The target is a DUF1330 domain-containing protein from a Gammaproteobacteria bacterium, with this sequence: MSILLVAIMQVKDGEKLAEYRKVVGPMVRARGGELVVKAKKQEDLKGISDDGDLLIFRFADEATFRSWWDSPEYAELIPLRDAGSSGVFTLYTE

The starting antibody, its heavy-chain and light-chain variable domains each numbered sequentially from the first residue: VH: QVQLVQSGAEVKKTGSSVKVSCKASGYNFNTLIIHWVRQAPGQALEWMGHFNPFLSIAKYNDKFKGRVTLTVDRSMSTAYMELSSLRSEDTAMYYCKTDILLGDYWGQGTMVTVSS VL: DIVMTQSPDSLAVSLGERATINCKSSQSLYSSEDEANALTWYQQKPGQPPKLLIYWADSRASGVPDRFSGSGSGTDFTLTISSLQAEDVAVYYCQNFTEQSYTFGQGTKVEIK

Predicted structure:
């Protein structure tokens, strides 16, 4: 079953976030992950959602997602991610 | 601290094959995309292909497709480049290197000399 | 395949003066996903493997002196050495790293005038 990682991210430091994205993008693609949505929030139509940029990545299965998410290589990037951004990450099954 | 150590120089006859090894250390090999690049004496760098061990997928420069085979041995953390049907113009220094987004790590090079 | 064309083929520059190397690709190297241009600059000295200088067109690699800078976008890129030093005598290569192609330019030899 395909896995969707849904991220809503706010920019704290644009330079650090750009640095993070330049490394993470290739890292995810090297494992077959795919960025399927990149969008900006326009408005809330019902209820209140988090502000920020929407990113959705698709992975073939949970094992593939975990091979990246739980990797020591990704763990090393978490300080850069958190210096550059804040937000929420949510995992969905398709 | 990725280190790439290649096999030694080869002298080959035209029409034969050569297999160059590239042993990697200092990183998780299964996530390490290895590129192969050659340089004939006095000539420009030429990309031959790369192997993604996580996906078990090779990609080749069309110029070499059909003569180049890229493989890995995960238990030995070693990448291999095999070039078949050798020609005199295949005389070159052959390098393995990491994908640029892991940093700038090159093997020491393997000289392959092809003569009739 | 993406064709990478460098100019000039060779360049002689006085010590302390600016060296400018151009690289043109046959199609755009811009990645909308990465919001950056998939272009690398390498320095190669005789008898050595190439050394990474610049990646993503304008990002200096670790340990590379500030006098090296990259600029440009799309199909047109420039490597600048702001004040040429003796140790900068080398051949310089651009390379695209789009997932469709990883081709090199033909190289530019930089010498002291």

Structures and binding changes alike are computed, by a model that scores predicted interfaces, and none has been measured.

## Heavy-chain position 53

What happens with valine in place of heavy-chain Pro53? This CDR-H2 residue has no steady contact with the target in the starting antibody, which is the first working design.

The edit is predicted to improve binding, so Val53 joins the working design. Valine makes no steady contact either, so the gain isn't explained by anything it touches. An indirect effect on the loop is possible, but the contacts don't show one.

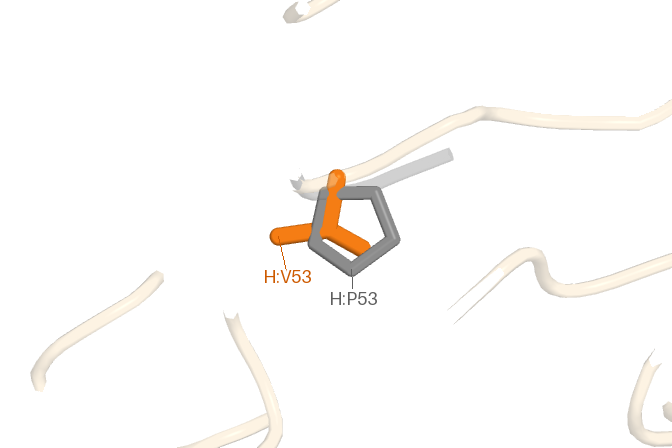
Valine (orange) in place of heavy-chain Pro53 (gray); target residues would be blue, but none is close enough to be drawn. Only one of the repeated predictions is pictured each time, with dashes for its possible hydrogen bonds; the text goes by what most predictions agree on, which may be fewer bonds.

## Heavy-chain position 52

What does phenylalanine do in place of heavy-chain Asn52? The side chain of this CDR-H2 asparagine hydrogen-bonds to the backbone of target Ala30.

The candidate is predicted to bind far more weakly, and the working design keeps Asn52. The model can't place the variant reliably, so there are no new contacts to read. A likely reason is that phenylalanine's side chain is nonpolar and can't replace the hydrogen bond.

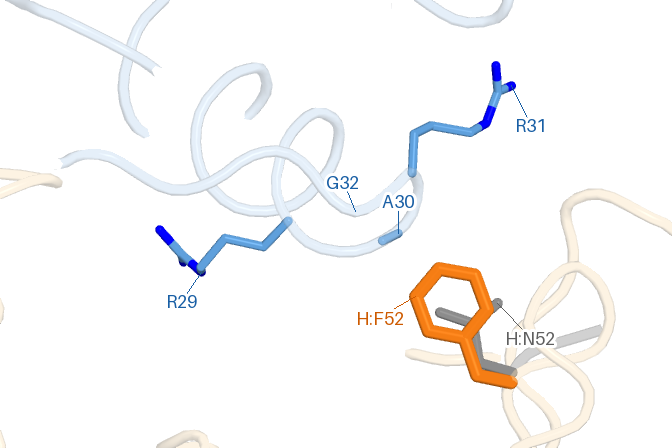
Phenylalanine in place of heavy-chain Asn52, laid onto the earlier design's pose, with target Arg29, Ala30, Arg31 and Gly32.

## Light-chain position 99

Can aspartate stand in for light-chain Glu99? This CDR-L3 glutamate forms a salt bridge with target Arg29.

The edit is predicted to be tolerated, with binding about the same, and the working design stays as it is. Aspartate keeps the negative charge but makes no steady contact, perhaps because its side chain is shorter. The salt bridge at this position seems to add little by itself.

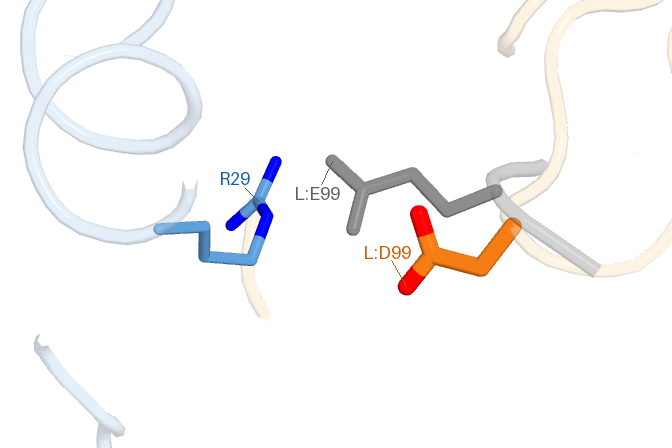
Aspartate in place of light-chain Glu99, with target Arg29.

## Heavy-chain positions 31 and 55

How does the antibody take two edits together, aspartate in place of heavy-chain Thr31 and tryptophan in place of heavy-chain Leu55? Thr31, in CDR-H1, rests against target Arg31; Leu55, in CDR-H2, sits against target Gly32.

The pair is predicted to be severely damaging and is dropped. No dependable pose emerges, so the new contacts are unknown. An acid near an arginine should suit it by charge, and tryptophan's bulk may be hard to fit against Gly32, but the pair can't show which edit does the harm.

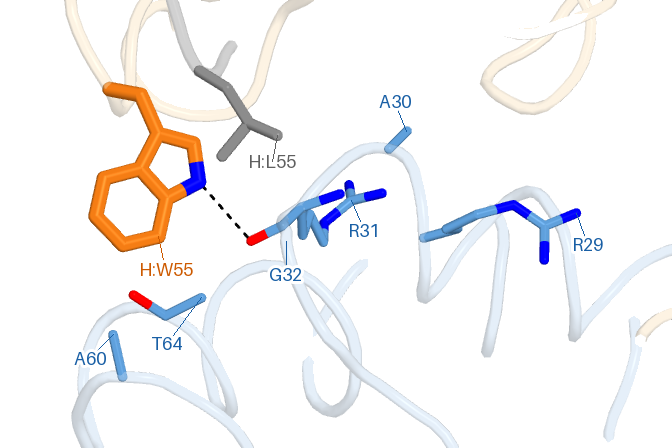
Tryptophan in place of heavy-chain Leu55, with target Arg29, Ala30, Arg31, Gly32, Ala60 and Thr64.

## Light-chain position 34

Does asparagine work in place of light-chain Asp34? This CDR-L1 aspartate makes a salt bridge with target Arg29.

Binding is predicted to be impaired, and Asp34 stays. Asparagine does find partners, hydrogen-bonding to Arg29 and to the backbone of target Arg21. What it lacks is the negative charge, which probably matters more beside an arginine.

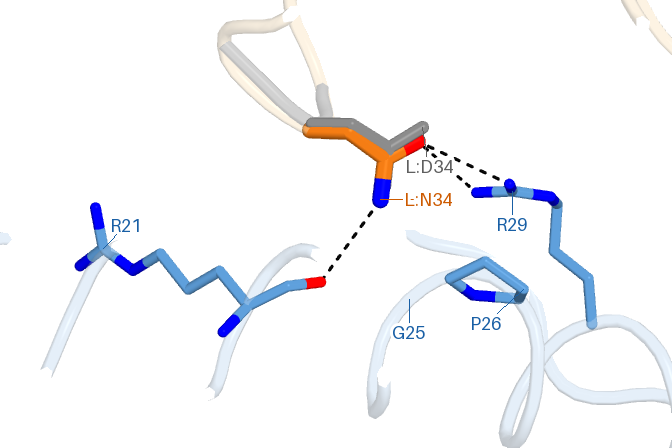
Asparagine in place of light-chain Asp34, with target Arg21, Gly25, Pro26 and Arg29.

## Heavy-chain position 102

What does tryptophan bring in place of heavy-chain Leu102? The leucine is in CDR-H3 and has no steady contact with the target.

The predicted effect is positive, and Trp102 enters the working design. The new side chain makes only a slight contact with target Ala30. Its larger aromatic surface may help, though so light a touch explains the gain only in part.

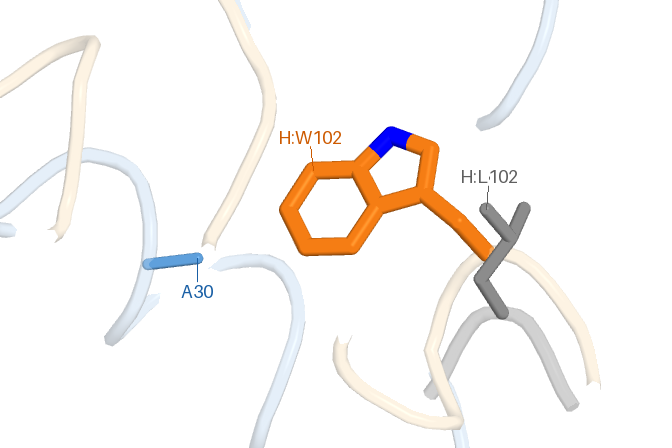
Tryptophan in place of heavy-chain Leu102, with target Ala30.

## Heavy-chain position 102 and light-chain position 37

What if arginine goes in place of heavy-chain Trp102 while aspartate goes in place of light-chain Asn37? The tryptophan grazes target Ala30; Asn37, in CDR-L1, makes no steady contact.

This candidate is predicted to bind more weakly, and both edits are left out. Arg102 lies close to target Arg31, a like charge, which is a plausible source of the loss. Asp37 still touches nothing steadily. Elsewhere, heavy-chain Leu101 loses its packing on target Met27, while light-chain Glu33 gains packing on Arg29. The pair alone doesn't settle which edit is responsible.

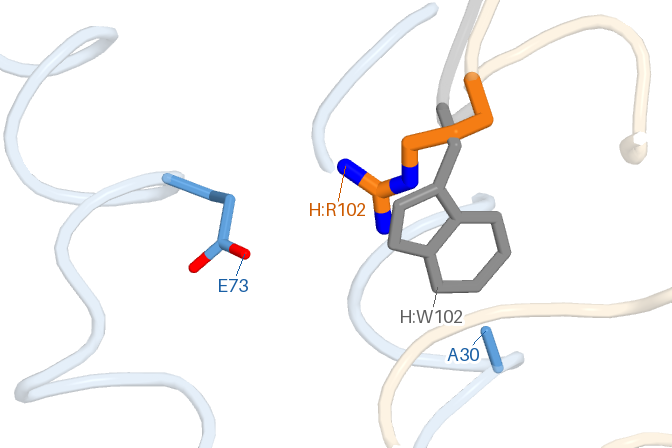
Arginine in place of heavy-chain Trp102, with target Ala30 and Glu73.

## Light-chain position 35

Is aspartate an adequate substitute for light-chain Glu35? This CDR-L1 glutamate forms a salt bridge with target Lys38.

There is next to no predicted change, and the working design keeps Glu35. Aspartate has no steady contact with the target, perhaps because its side chain is shorter. As at position 99, losing one salt bridge while keeping the charge appears to cost little.

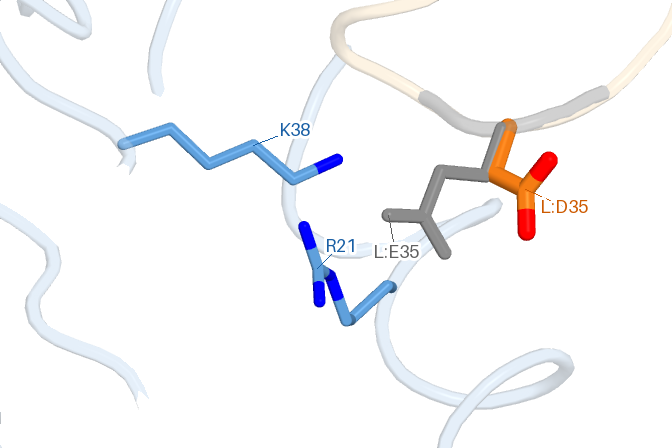
Aspartate in place of light-chain Glu35, with target Arg21 and Lys38.

## Light-chain positions 55 and 58

What follows from leucine in place of light-chain Tyr55 together with threonine in place of light-chain Asp58? Tyr55, a framework residue, lightly touches target Lys22 and Pro26. Asp58, in CDR-L2, forms a salt bridge with Lys22.

The pair is predicted to diminish binding, and neither edit is kept. Neither new residue makes a steady contact, and neighboring Ser59 loses its hydrogen bond to Lys22. Light-chain Glu33, Trp56 and Glu99 gain some packing, evidently not enough to compensate. Losing the negative charge opposite a lysine is the likelier cause, though the edits aren't separated.

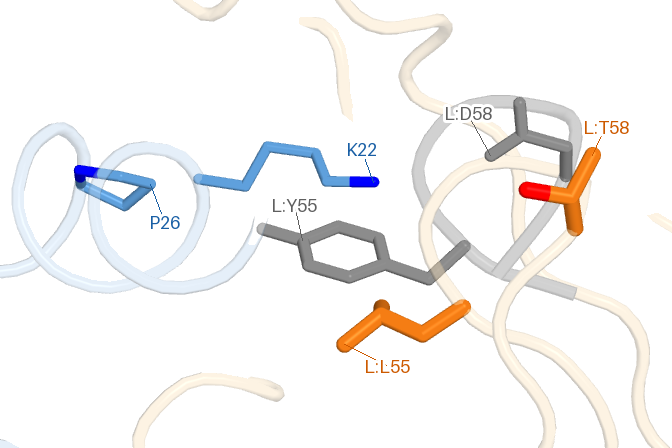
Leucine in place of light-chain Tyr55 and threonine in place of light-chain Asp58, with target Lys22 and Pro26.

## Heavy-chain position 103 and light-chain position 32

What do histidine in place of heavy-chain Gly103 and aspartate in place of light-chain Ser32 do together? Gly103, in CDR-H3, has no steady target contact. Ser32, in CDR-L1, hydrogen-bonds to target Lys38 through its own backbone.

The candidate is predicted to bind far more tightly, and both edits are carried forward. His103 touches nothing steadily, and Asp32 keeps the same backbone hydrogen bond. The changes appear nearby: heavy-chain Trp102 now hydrogen-bonds to the backbone of target Lys22 and packs on Val23, and light-chain Glu35 adds a salt bridge with Arg21. Heavy-chain Leu101 gives up its packing on Pro26 and Met27. The better-seated tryptophan may account for much of the gain, but credit can't yet be divided between the edits.

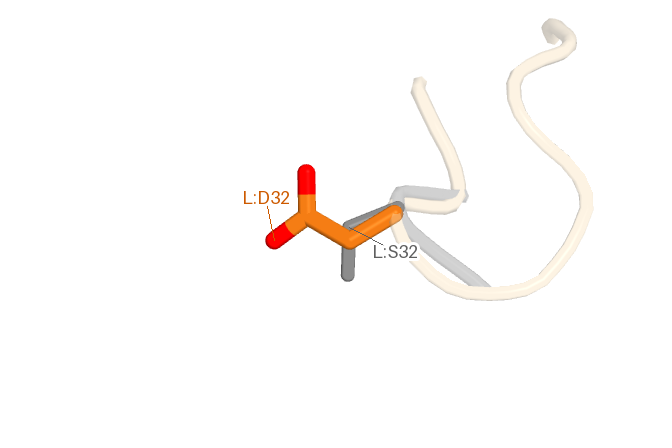
Aspartate in place of light-chain Ser32; no target residue is close enough to be drawn.

## Heavy-chain position 55 and light-chain position 32

How do phenylalanine in place of heavy-chain Leu55 and glutamate in place of light-chain Asp32 fare as a pair? Leu55 packs on target Gly32, and Asp32 offers its backbone hydrogen bond to Lys38.

The pair is predicted to impair binding badly, and the working design is unchanged. Phe55 actually touches more, reaching target Arg31, Gly32 and Thr64. Glu32, however, only brushes Lys38, heavy-chain Phe54 loses its packing on Arg31, and light-chain Glu35 loses its salt bridge with Arg21. These losses may outweigh the added aromatic contact, but which edit sets them off is unclear.

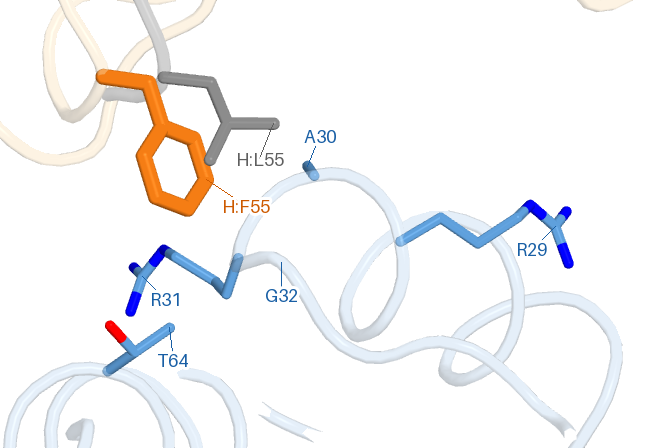
Phenylalanine in place of heavy-chain Leu55, with target Arg29, Ala30, Arg31, Gly32 and Thr64.

## Light-chain positions 34 and 59

Could tryptophan in place of light-chain Asp34 work alongside threonine in place of light-chain Ser59? Asp34 holds its salt bridge with target Arg29, and Ser59, in CDR-L2, hydrogen-bonds to Lys22.

The predicted effect is strongly negative, and both edits are discarded. Trp34 packs on target Gly25 and Phe57, while Thr59 keeps the hydrogen bond to Lys22. Light-chain Glu33 also loses its salt bridge with Arg29. Replacing a charged partner of Arg29 with a bulky aromatic is the likelier problem, in line with the weaker asparagine variant at position 34.

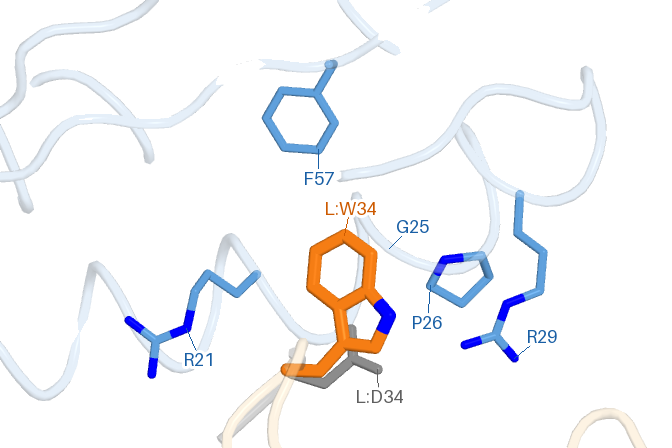
Tryptophan in place of light-chain Asp34, with target Arg21, Gly25, Pro26, Arg29 and Phe57.

## Light-chain position 37

What does aspartate in place of light-chain Asn37 do by itself? The asparagine has no steady contact with the target.

The edit is predicted to be neutral, and Asn37 stays. Aspartate makes no steady contact either, which fits the result. It also suggests that the earlier loss, when this edit was paired with arginine at heavy-chain 102, came mostly from the arginine, although the working design has changed since then.

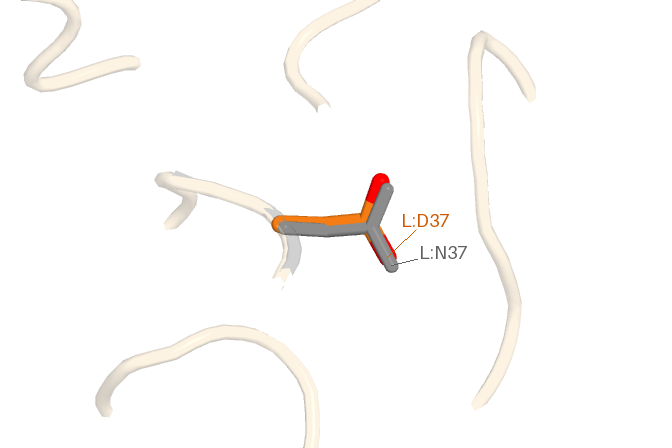
Aspartate in place of light-chain Asn37; no target residue is close enough to be drawn.

## Light-chain positions 36 and 56

What comes of tyrosine in place of light-chain Ala36 combined with glutamate in place of light-chain Trp56? Ala36, in CDR-L1, lightly touches target Lys22. Trp56, in CDR-L2, packs on Lys22 and Pro26, and its side chain hydrogen-bonds to the backbone of Lys22.

This candidate is predicted to bind far more weakly and goes no further. Its pose is too uncertain to read. Glutamate could suit a lysine by charge, but it lacks tryptophan's broad aromatic surface, which is a plausible reason. Tyr36 may contribute too.

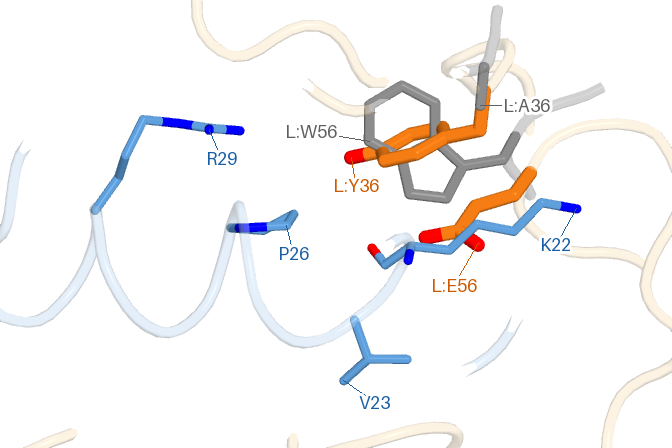
Tyrosine in place of light-chain Ala36 and glutamate in place of light-chain Trp56, with target Lys22, Val23, Pro26 and Arg29.

## Heavy-chain position 55 and light-chain position 34

What is the effect of proline in place of heavy-chain Leu55 with phenylalanine in place of light-chain Asp34? Leu55 packs on target Gly32, and Asp34 pairs with Arg29.

Together they are predicted to be highly damaging, and the working design keeps both original residues. The model gives no trustworthy placement for either. Phenylalanine removes the charge facing Arg29, which probably contributes; proline's share is unknown.

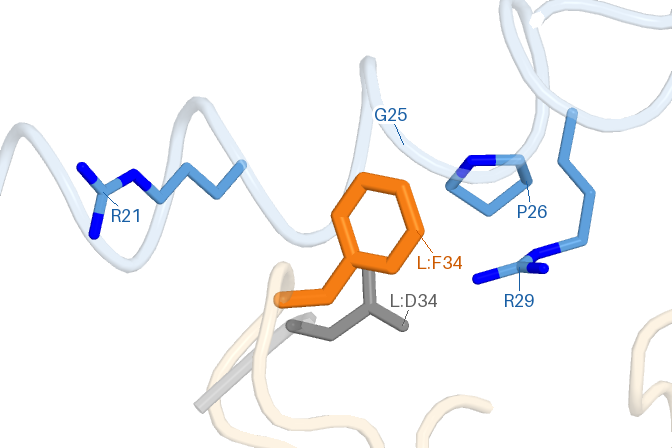
Phenylalanine in place of light-chain Asp34, with target Arg21, Gly25, Pro26 and Arg29.

## Light-chain position 32

Does it matter if serine goes back in place of light-chain Asp32? The aspartate's contact is a hydrogen bond from its backbone to target Lys38.

Binding is predicted to hold steady, and Asp32 remains. Serine makes the same backbone hydrogen bond, so the side chain seems to count for little. By inference, most of the large gain seen when Asp32 arrived with His103 belongs to the histidine.

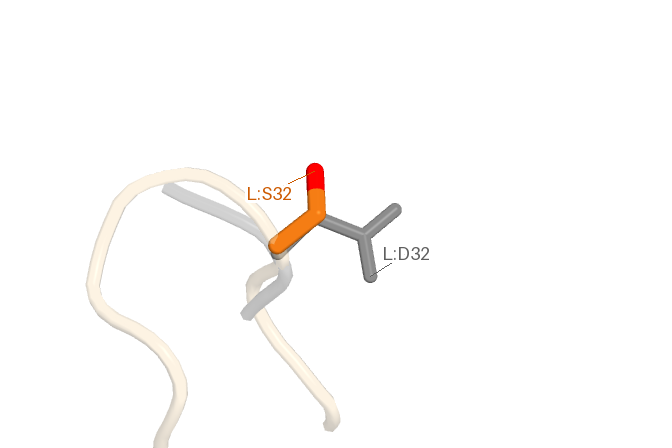
Serine in place of light-chain Asp32; no target residue is close enough to be drawn.

## The final design

The best design overall carries Val53, Trp102 and His103 in the heavy chain and Asp32 in the light chain, and it is predicted to bind far more tightly than the starting antibody: VH: QVQLVQSGAEVKKTGSSVKVSCKASGYNFNTLIIHWVRQAPGQALEWMGHFNVFLSIAKYNDKFKGRVTLTVDRSMSTAYMELSSLRSEDTAMYYCKTDILWHDYWGQGTMVTVSS VL: DIVMTQSPDSLAVSLGERATINCKSSQSLYSDEDEANALTWYQQKPGQPPKLLIYWADSRASGVPDRFSGSGSGTDFTLTISSLQAEDVAVYYCQNFTEQSYTFGQGTKVEIK

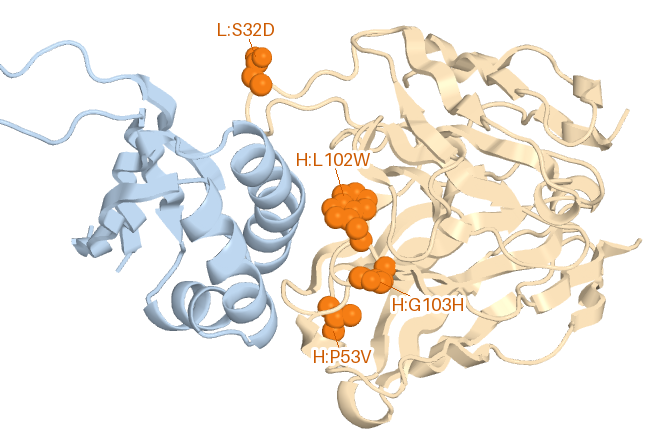
The whole final complex, target pale blue and antibody pale orange, with the side chains that differ from the start as orange spheres.

## What this target wants from a binder

The target presents a basic surface, and the predictions favor meeting it with acids from the light chain. Position 34 is the most demanding: aspartate faces Arg29, and even asparagine is predicted to be weaker. Glu33, Glu35 and Glu99 add negative charge near Arg21, Arg29 and Lys38. Shortening 35 or 99 to aspartate is tolerated, though 35 was tested before its contact with Arg21 appeared, and 33 was never varied. Asp58 probably matters for Lys22, and Trp56 gives that lysine and Pro26 an aromatic partner; both were tested only in pairs.

From the heavy chain, the predictions favor a polar asparagine at 52, to reach the backbone of Ala30, and a tryptophan at 102, supported by histidine at 103. Leucine at 55 looks best left alone against Gly32, since tryptophan, phenylalanine and proline all came with large predicted losses, though always beside a second edit.

What to avoid is a positive charge at heavy-chain 102, near Arg31, and uncharged side chains at light-chain 34. Light-chain 37 and the choice of serine or aspartate at 32 appear to matter little. Valine at heavy-chain 53 is favored, for reasons the contacts leave open.